Editing a minibinder against a Streptacidiphilus acyl carrier protein

The target is an acyl carrier protein from Streptacidiphilus, with this sequence: MHTAPWDQKFERTVRAALPYLEPDEPLLPATSLTDCGLDSMGMIQLTEVLERTYGVSFPPGTMPTTAFSSAGTLWGAVQTARVTQQLDAADGSGGRRSAGSAGGAAARAGHLAQPWLP

The starting binder is: PSLEERLAEMERIDAALAELLLRDYDERKELRARGEDEEAERRYREKLERGRREHEATTSEELDELRRARRR

All structures and binding outcomes here are computational estimates, and none has been measured.

How does the first candidate, with Glu54Trp+Arg71Pro in the binder's second helix, compare with the start?

Prediction: It underperforms in silico, so the start remains the running best. Neither design settles into a reliable pose on the target, leaving no contacts to explain the difference. Proline generally disrupts helices, but its effect cannot be separated from the tryptophan's.

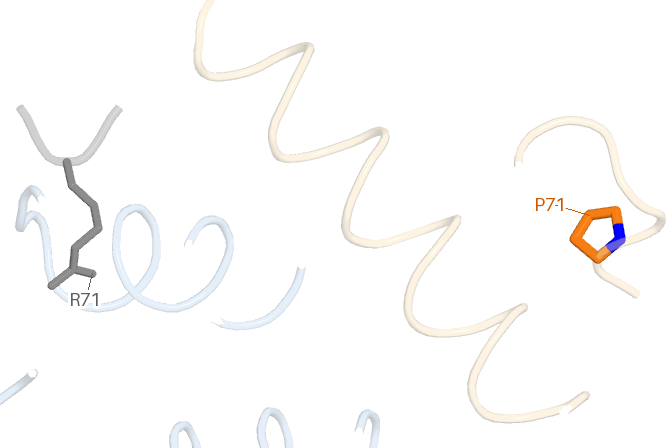
Arg71Pro, with no target residue near enough to draw; close-ups show the old side chain in gray, the new one in orange and target residues in blue. Only one of the repeated predictions is pictured each time, with dashes for its possible hydrogen bonds; the text goes by what most predictions agree on, which may be fewer bonds.

What does Glu30Arg+His55Tyr, one edit in each helix, do?

Prediction: The pair is strongly favored by the calculation and becomes the running best. A defined pose emerges, with binder Arg30 against target Pro60, while binder Tyr55 hydrogen-bonds to target Ser40 and rests on Met41. Tyrosine's ring and hydroxyl plausibly suit this mix of greasy and polar neighbors, although neither edit can be credited alone.

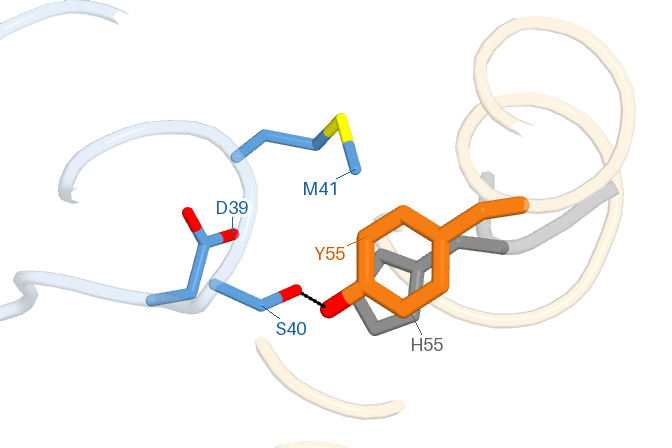
His55Tyr with target Asp39, Ser40 and Met41.

How does Leu17Pro+Arg52Leu fare, again with an edit in each helix?

Prediction: The predicted effect is strongly negative, and the pair is dropped. Binder Leu17 lies against target Ser40 and binder Arg52 against target Met41 beforehand; afterward, no dependable pose remains. Proline cannot donate a backbone hydrogen bond and may distort the first helix, though Leu52 could contribute to the loss.

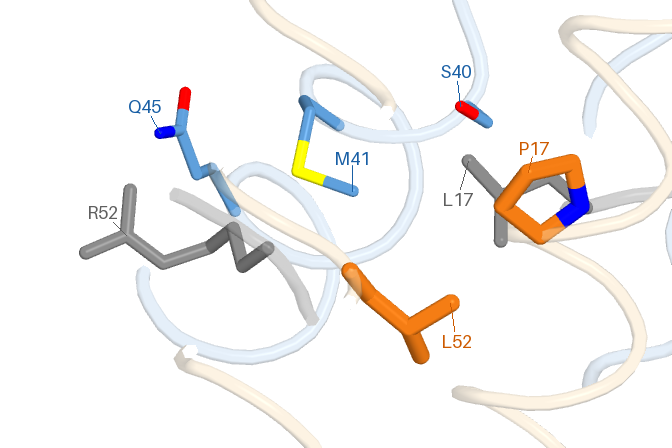
Arg52Leu and Leu17Pro with target Ser40, Met41 and Gln45.

What follows from Leu20Gln in the first helix and Thr59Val in the second?

Prediction: Leu20Gln+Thr59Val outperforms the running best by a wide margin in silico and replaces it. Neither position touches the target consistently, before or after, yet the pose shifts. Binder Lys29 meets target Pro60, binder Tyr44 hydrogen-bonds to target Glu48, and binder Tyr55 reaches target Asp39, while binder Leu21 leaves target Ser40. The benefit appears indirect, perhaps arising from how the helices sit together.

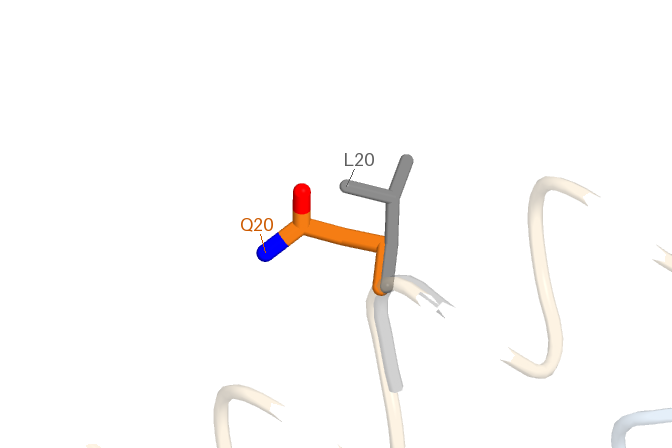
Leu20Gln, with no target residue close enough to show.

How does the calculation treat Ala18Gly+Arg52Gln?

Prediction: The pair is disfavored and set aside. Binder Ala18 sits against target Ser40, whereas glycine only grazes Ser40 and Thr65. Binder Gln52 preserves arginine's contact with target Met41, and binder Tyr25 gains one with target Glu48. Losing alanine's methyl group and helix stability is a plausible cause, but the edits are not separated.

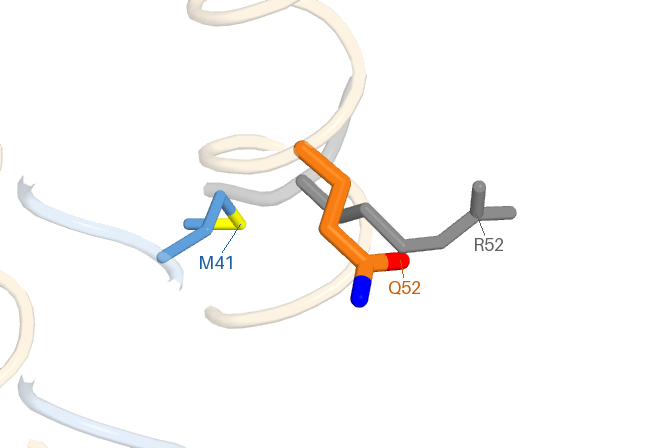
Arg52Gln beside target Met41.

What happens with Glu19Gly in the first helix and Arg67Met near the end of the second?

Prediction: Glu19Gly+Arg67Met is predicted to be harmful and is not kept. Glycine nearly gives up binder Glu19's contact with target Thr65. Binder Met67 stays on target Tyr20 and reaches Asp35, but cannot make arginine's hydrogen bond to the target's Leu38 backbone. These losses, or glycine's flexibility, may outweigh gains elsewhere, including a salt bridge from binder Arg28 to target Glu48.

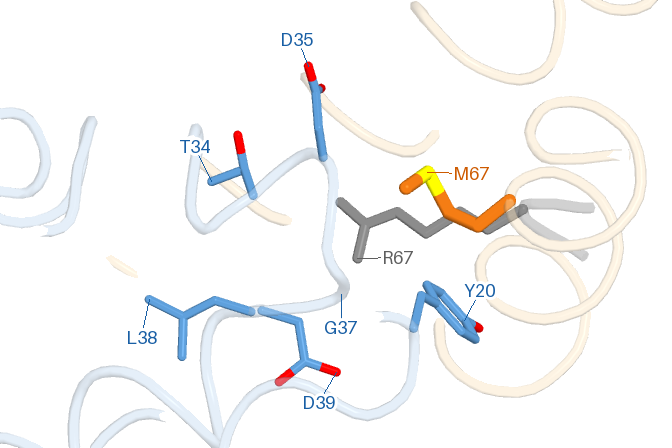
Arg67Met among target Tyr20, Thr34, Asp35, Gly37, Leu38 and Asp39.

What is the effect of Ala15Leu alone, in the first helix?

Prediction: The effect is predicted to be positive, making this candidate the running best. Alanine has no lasting target contact, while leucine reaches target Thr65, probably benefiting from its greater length. Binder Tyr25 and Arg28 also engage target Glu48, and a close approach between like charges, binder Asp14 and target Asp39, eases. Binder Lys29 loses its contact with target Pro60.

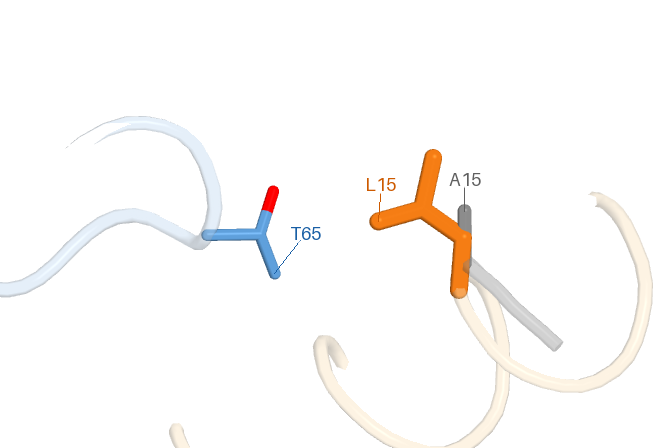
Ala15Leu next to target Thr65.

How does Tyr55Ile, in the second helix, compare?

Prediction: It underperforms badly in silico, so tyrosine stays. Binder Tyr55 lies against target Asp39 and Met41 and hydrogen-bonds to Asp39. Isoleucine retains only the Met41 contact. Since this is a lone edit, it suggests that a greasy side chain is insufficient here and that tyrosine's reach and hydroxyl matter.

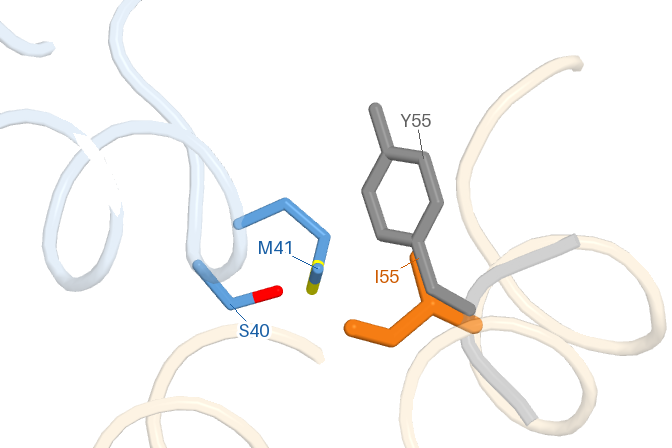
Tyr55Ile with target Ser40 and Met41.

What comes of two second-helix edits, Ala57Glu+Asp64Arg?

Prediction: The calculation disfavors the pair, and the running best stands. Binder position 57 makes no persistent target contact in either form. Binder Asp64 hydrogen-bonds to target Tyr20, which Arg64 merely brushes. Nearby, binder Arg67 loses its bond to the target's Leu38 backbone, and binder Arg68 and Arg71 lose contacts with Tyr20. This loosening may outweigh a new contact between binder Arg52 and target Trp116.

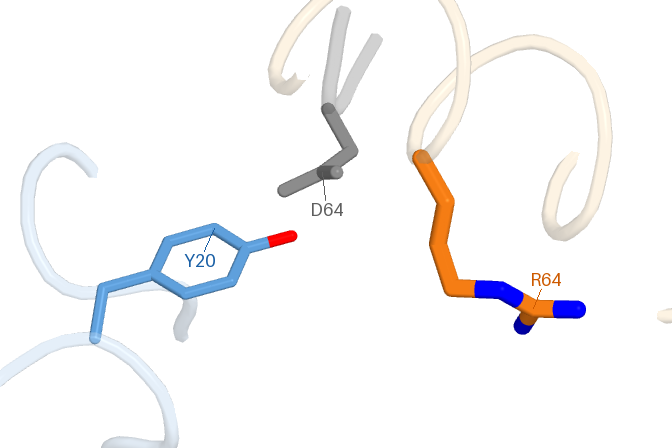
Asp64Arg near target Tyr20.

How do the first-helix edits Glu19Ala+Tyr25Leu fare?

Prediction: They are predicted to be harmless but no better, and are not adopted. Binder position 19 only skims target Thr65 with either side chain. Binder Tyr25 rests on target Thr47, Glu48 and Glu51, hydrogen-bonding to Glu51. Leucine trades Glu51 for target Ile44 while keeping Thr47 and Glu48, so added hydrophobic contact may offset the lost bond.

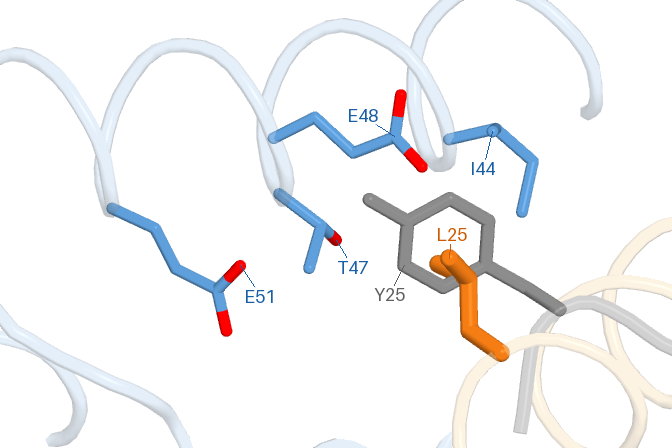
Tyr25Leu with target Ile44, Thr47, Glu48 and Glu51.

What does Leu15Lys+Glu56Trp do, with one edit per helix?

Prediction: The predicted effect is neutral, and the running best is retained. Binder Lys15 touches target Thr65 more lightly than leucine does. Binder Glu56 grazes target Pro118, while tryptophan finds no regular partner. Unless the edits cancel, position 15 does not strictly need leucine, and extra bulk at 56 adds nothing.

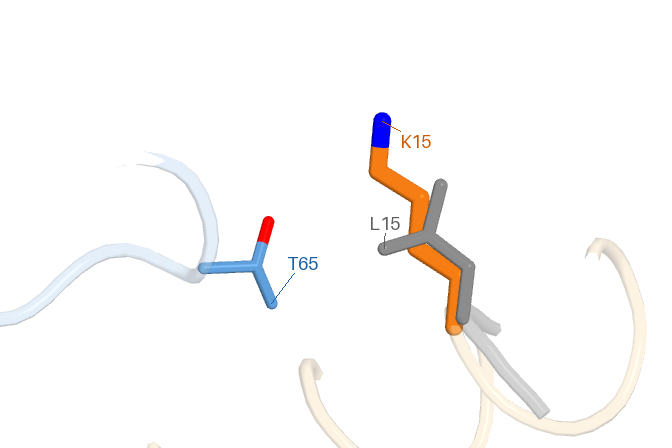
Leu15Lys beside target Thr65.

What is the outcome of Tyr25Glu+Arg67Lys?

Prediction: The pair is strongly disfavored by the calculation and discarded. Binder Glu25 loses tyrosine's contacts, plausibly repelled by target Glu48 and Glu51. Binder Lys67 keeps target Tyr20 but loses Thr34 and the Leu38 backbone bond. The salt bridge from binder Arg28 to target Glu48 also goes, as do binder Tyr55's bond to target Asp39 and contact with Met41. Either edit could contribute.

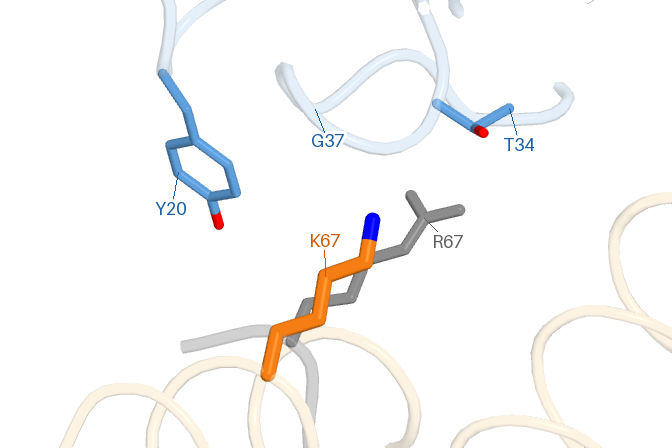
Arg67Lys with target Tyr20, Thr34 and Gly37.

How does Lys29Arg+Arg67Ile compare with the running best?

Prediction: It is predicted to be very harmful and is not carried forward. Binder Lys29 forms a salt bridge with target Glu51 and hydrogen-bonds to Ser57 and the Phe58 backbone. Arginine keeps the backbone bond but only leans on Ser57 and loses the bridge, suggesting that shape matters alongside charge. Binder Ile67 retains just target Tyr20, giving up Thr34 and Leu38, so both edited sites lose contacts.

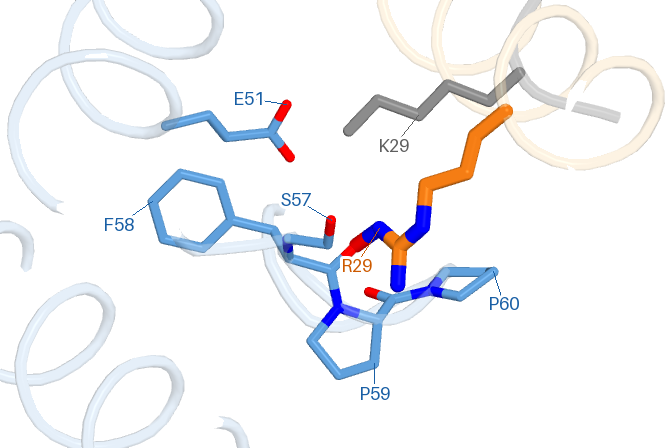
Lys29Arg with target Glu51, Ser57, Phe58, Pro59 and Pro60.

What does Tyr25Leu do on its own?

Prediction: It performs about as well as the running best in silico and is not adopted. Leucine again exchanges target Glu51 for Ile44 while staying on Thr47 and Glu48. Binder Lys29 gains packing on target Phe58 but loses its bond to Ser57. Covering this target helix appears to matter more than tyrosine's hydroxyl does.

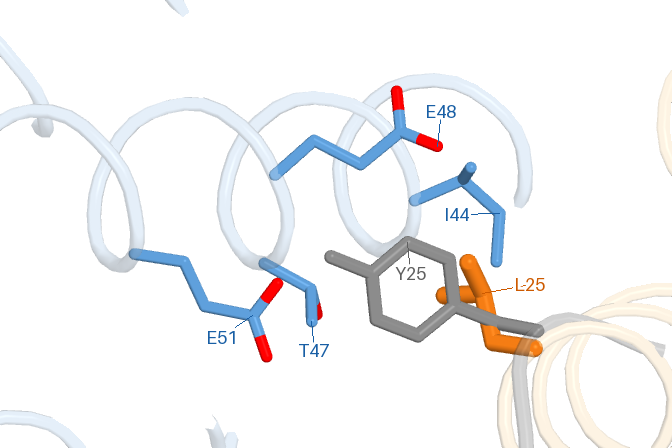
Tyr25Leu against target Ile44, Thr47, Glu48 and Glu51.

And Asp64Arg by itself?

Prediction: The calculation is indifferent, so aspartate stays. In place of aspartate's hydrogen bond to target Tyr20, binder Arg64 makes backbone-mediated bonds with Tyr20 and Gly37 and a salt bridge with target Asp39. Binder Arg68 bonds to the target's Pro19 backbone and binder Arg71 pairs with target Glu25, while binder Arg67 loses its bond to target Leu38. The additional polar contacts bring no net predicted gain. The earlier paired decline therefore seems to involve Ala57Glu, alone or in combination.

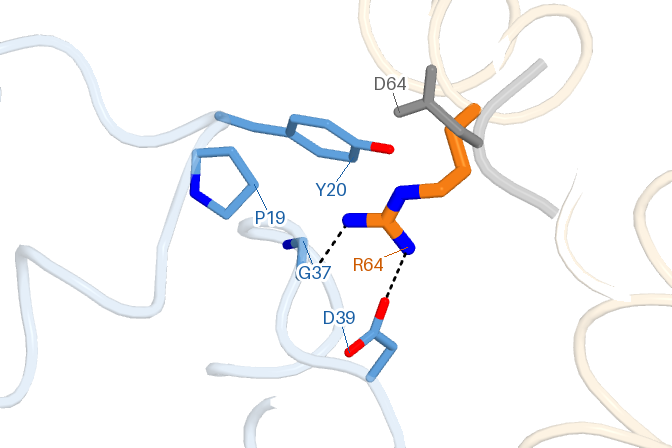
Asp64Arg among target Pro19, Tyr20, Gly37 and Asp39.

How does Arg28Lys, in the first helix, fare?

Prediction: It is predicted to be harmless, and the running best is unchanged. Binder Arg28 forms a salt bridge with target Glu48, whereas lysine holds no stable contact. That bridge seems dispensable, as charge pairs exposed to water often are.

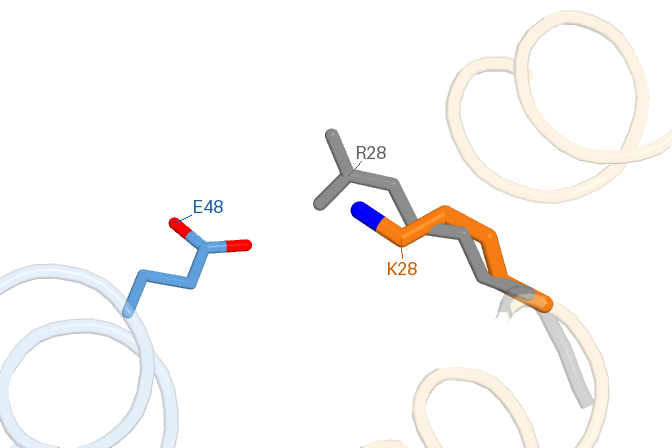
Arg28Lys near target Glu48.

What results from Leu22Gln+Arg52Val?

Prediction: The predicted effect is negligible, and neither edit is kept. Binder Leu22 packs against target Ile44 and Thr65, while glutamine only brushes Thr47 and Met63. Binder Val52 sits more firmly on target Met41 than arginine does, possibly compensating. Elsewhere, binder Lys29 regains target Pro60, binder Asp14 again approaches the like charge of target Asp39, and binder Arg71 loses its bond to the target's Tyr20 backbone.

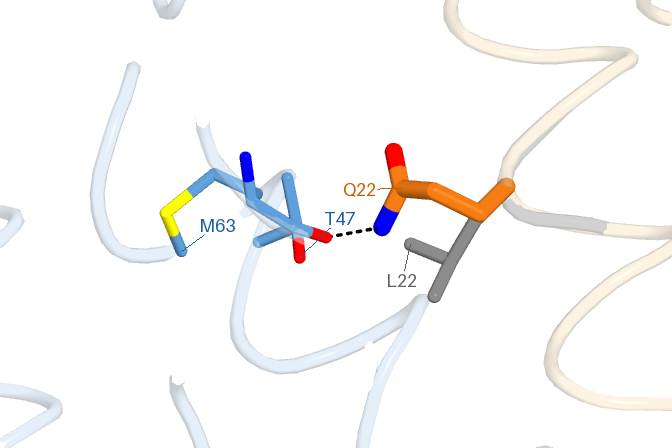
Leu22Gln with target Thr47 and Met63.

What does the first-helix charge reversal Asp26Arg do?

Prediction: It underperforms by a large margin in silico and is rejected. Binder Asp26 rests on target Pro60 and hydrogen-bonds to the Gly61 backbone. Arginine keeps Pro60 but trades the Gly61 bond for a salt bridge with target Glu51 and a backbone bond and packing at Phe58. The pose shifts: binder Lys29 loses its own Phe58 bond, binder Leu22 moves from target Thr65 to Thr47, and binder Arg70 pairs with target Asp35. Arginine probably competes for Lys29's partners, so attractive new contacts disrupt a better arrangement.

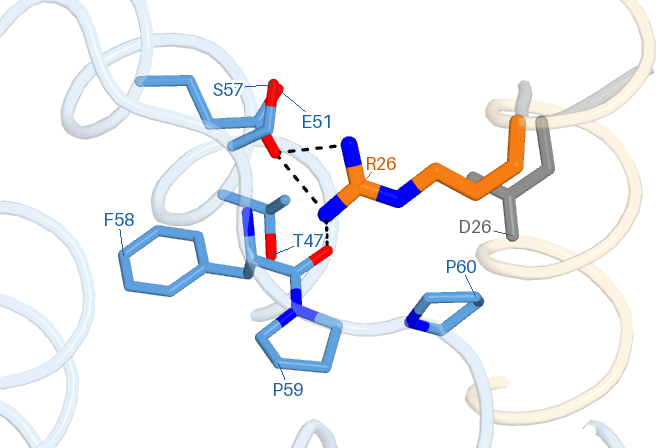
Asp26Arg with target Thr47, Glu51, Ser57, Phe58, Pro59 and Pro60.

The best design overall carries Ala15Leu+Leu20Gln+Glu30Arg+His55Tyr+Thr59Val. It far outperforms the start in silico and has a confidently modelled interface. Its sequence is: PSLEERLAEMERIDLALAEQLLRDYDERKRLRARGEDEEAERRYREKLERGRREYEATVSEELDELRRARRR

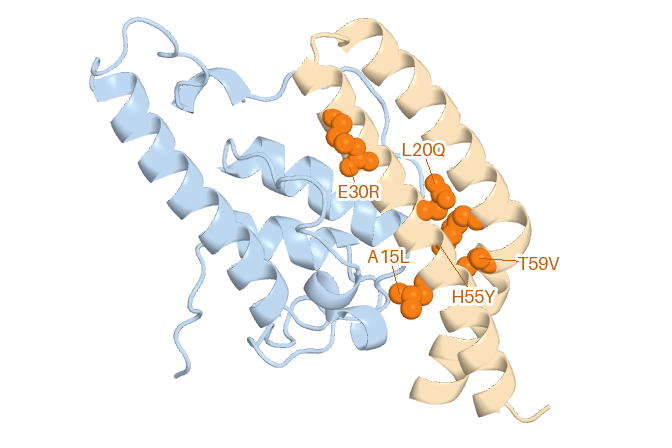
The final complex, with the target in pale blue, the binder in pale orange and side chains that differ from the start as orange spheres.

What, then, does this target want from a binder? The clearest predicted preferences are for binder Tyr55, offering a ring and hydroxyl to target Asp39 and Met41, and short, acidic binder Asp26 at the target's Pro60 and Gly61 loop. Beside it, the predictions favor keeping binder Lys29 for target Glu51, Ser57 and Phe58, and binder Arg30 on Pro60. Binder Arg67 also looks worth keeping, joining Asp64, Arg68 and Arg71 around target Tyr20, although its replacements all come paired with other edits.

Along the first helix, binder Asp14, Leu17, Ala18 and Leu21 cover target Ser40. The predictions favor leucine over alanine at binder position 15, facing target Thr65, and accept tyrosine or leucine at 25, over target Thr47 and Glu48. Binder Gln20 and Val59 are favored together despite lacking steady target contacts, while positions 28 and 64 tolerate the swaps tried.

The predictions argue against isoleucine at binder position 55 and arginine at 26. Less certainly, since the evidence comes from paired edits, they discourage proline or glycine within the helices and a negative charge at 25, facing the target's glutamates. Above all, they favor preserving the fit of existing contacts over simply adding salt bridges.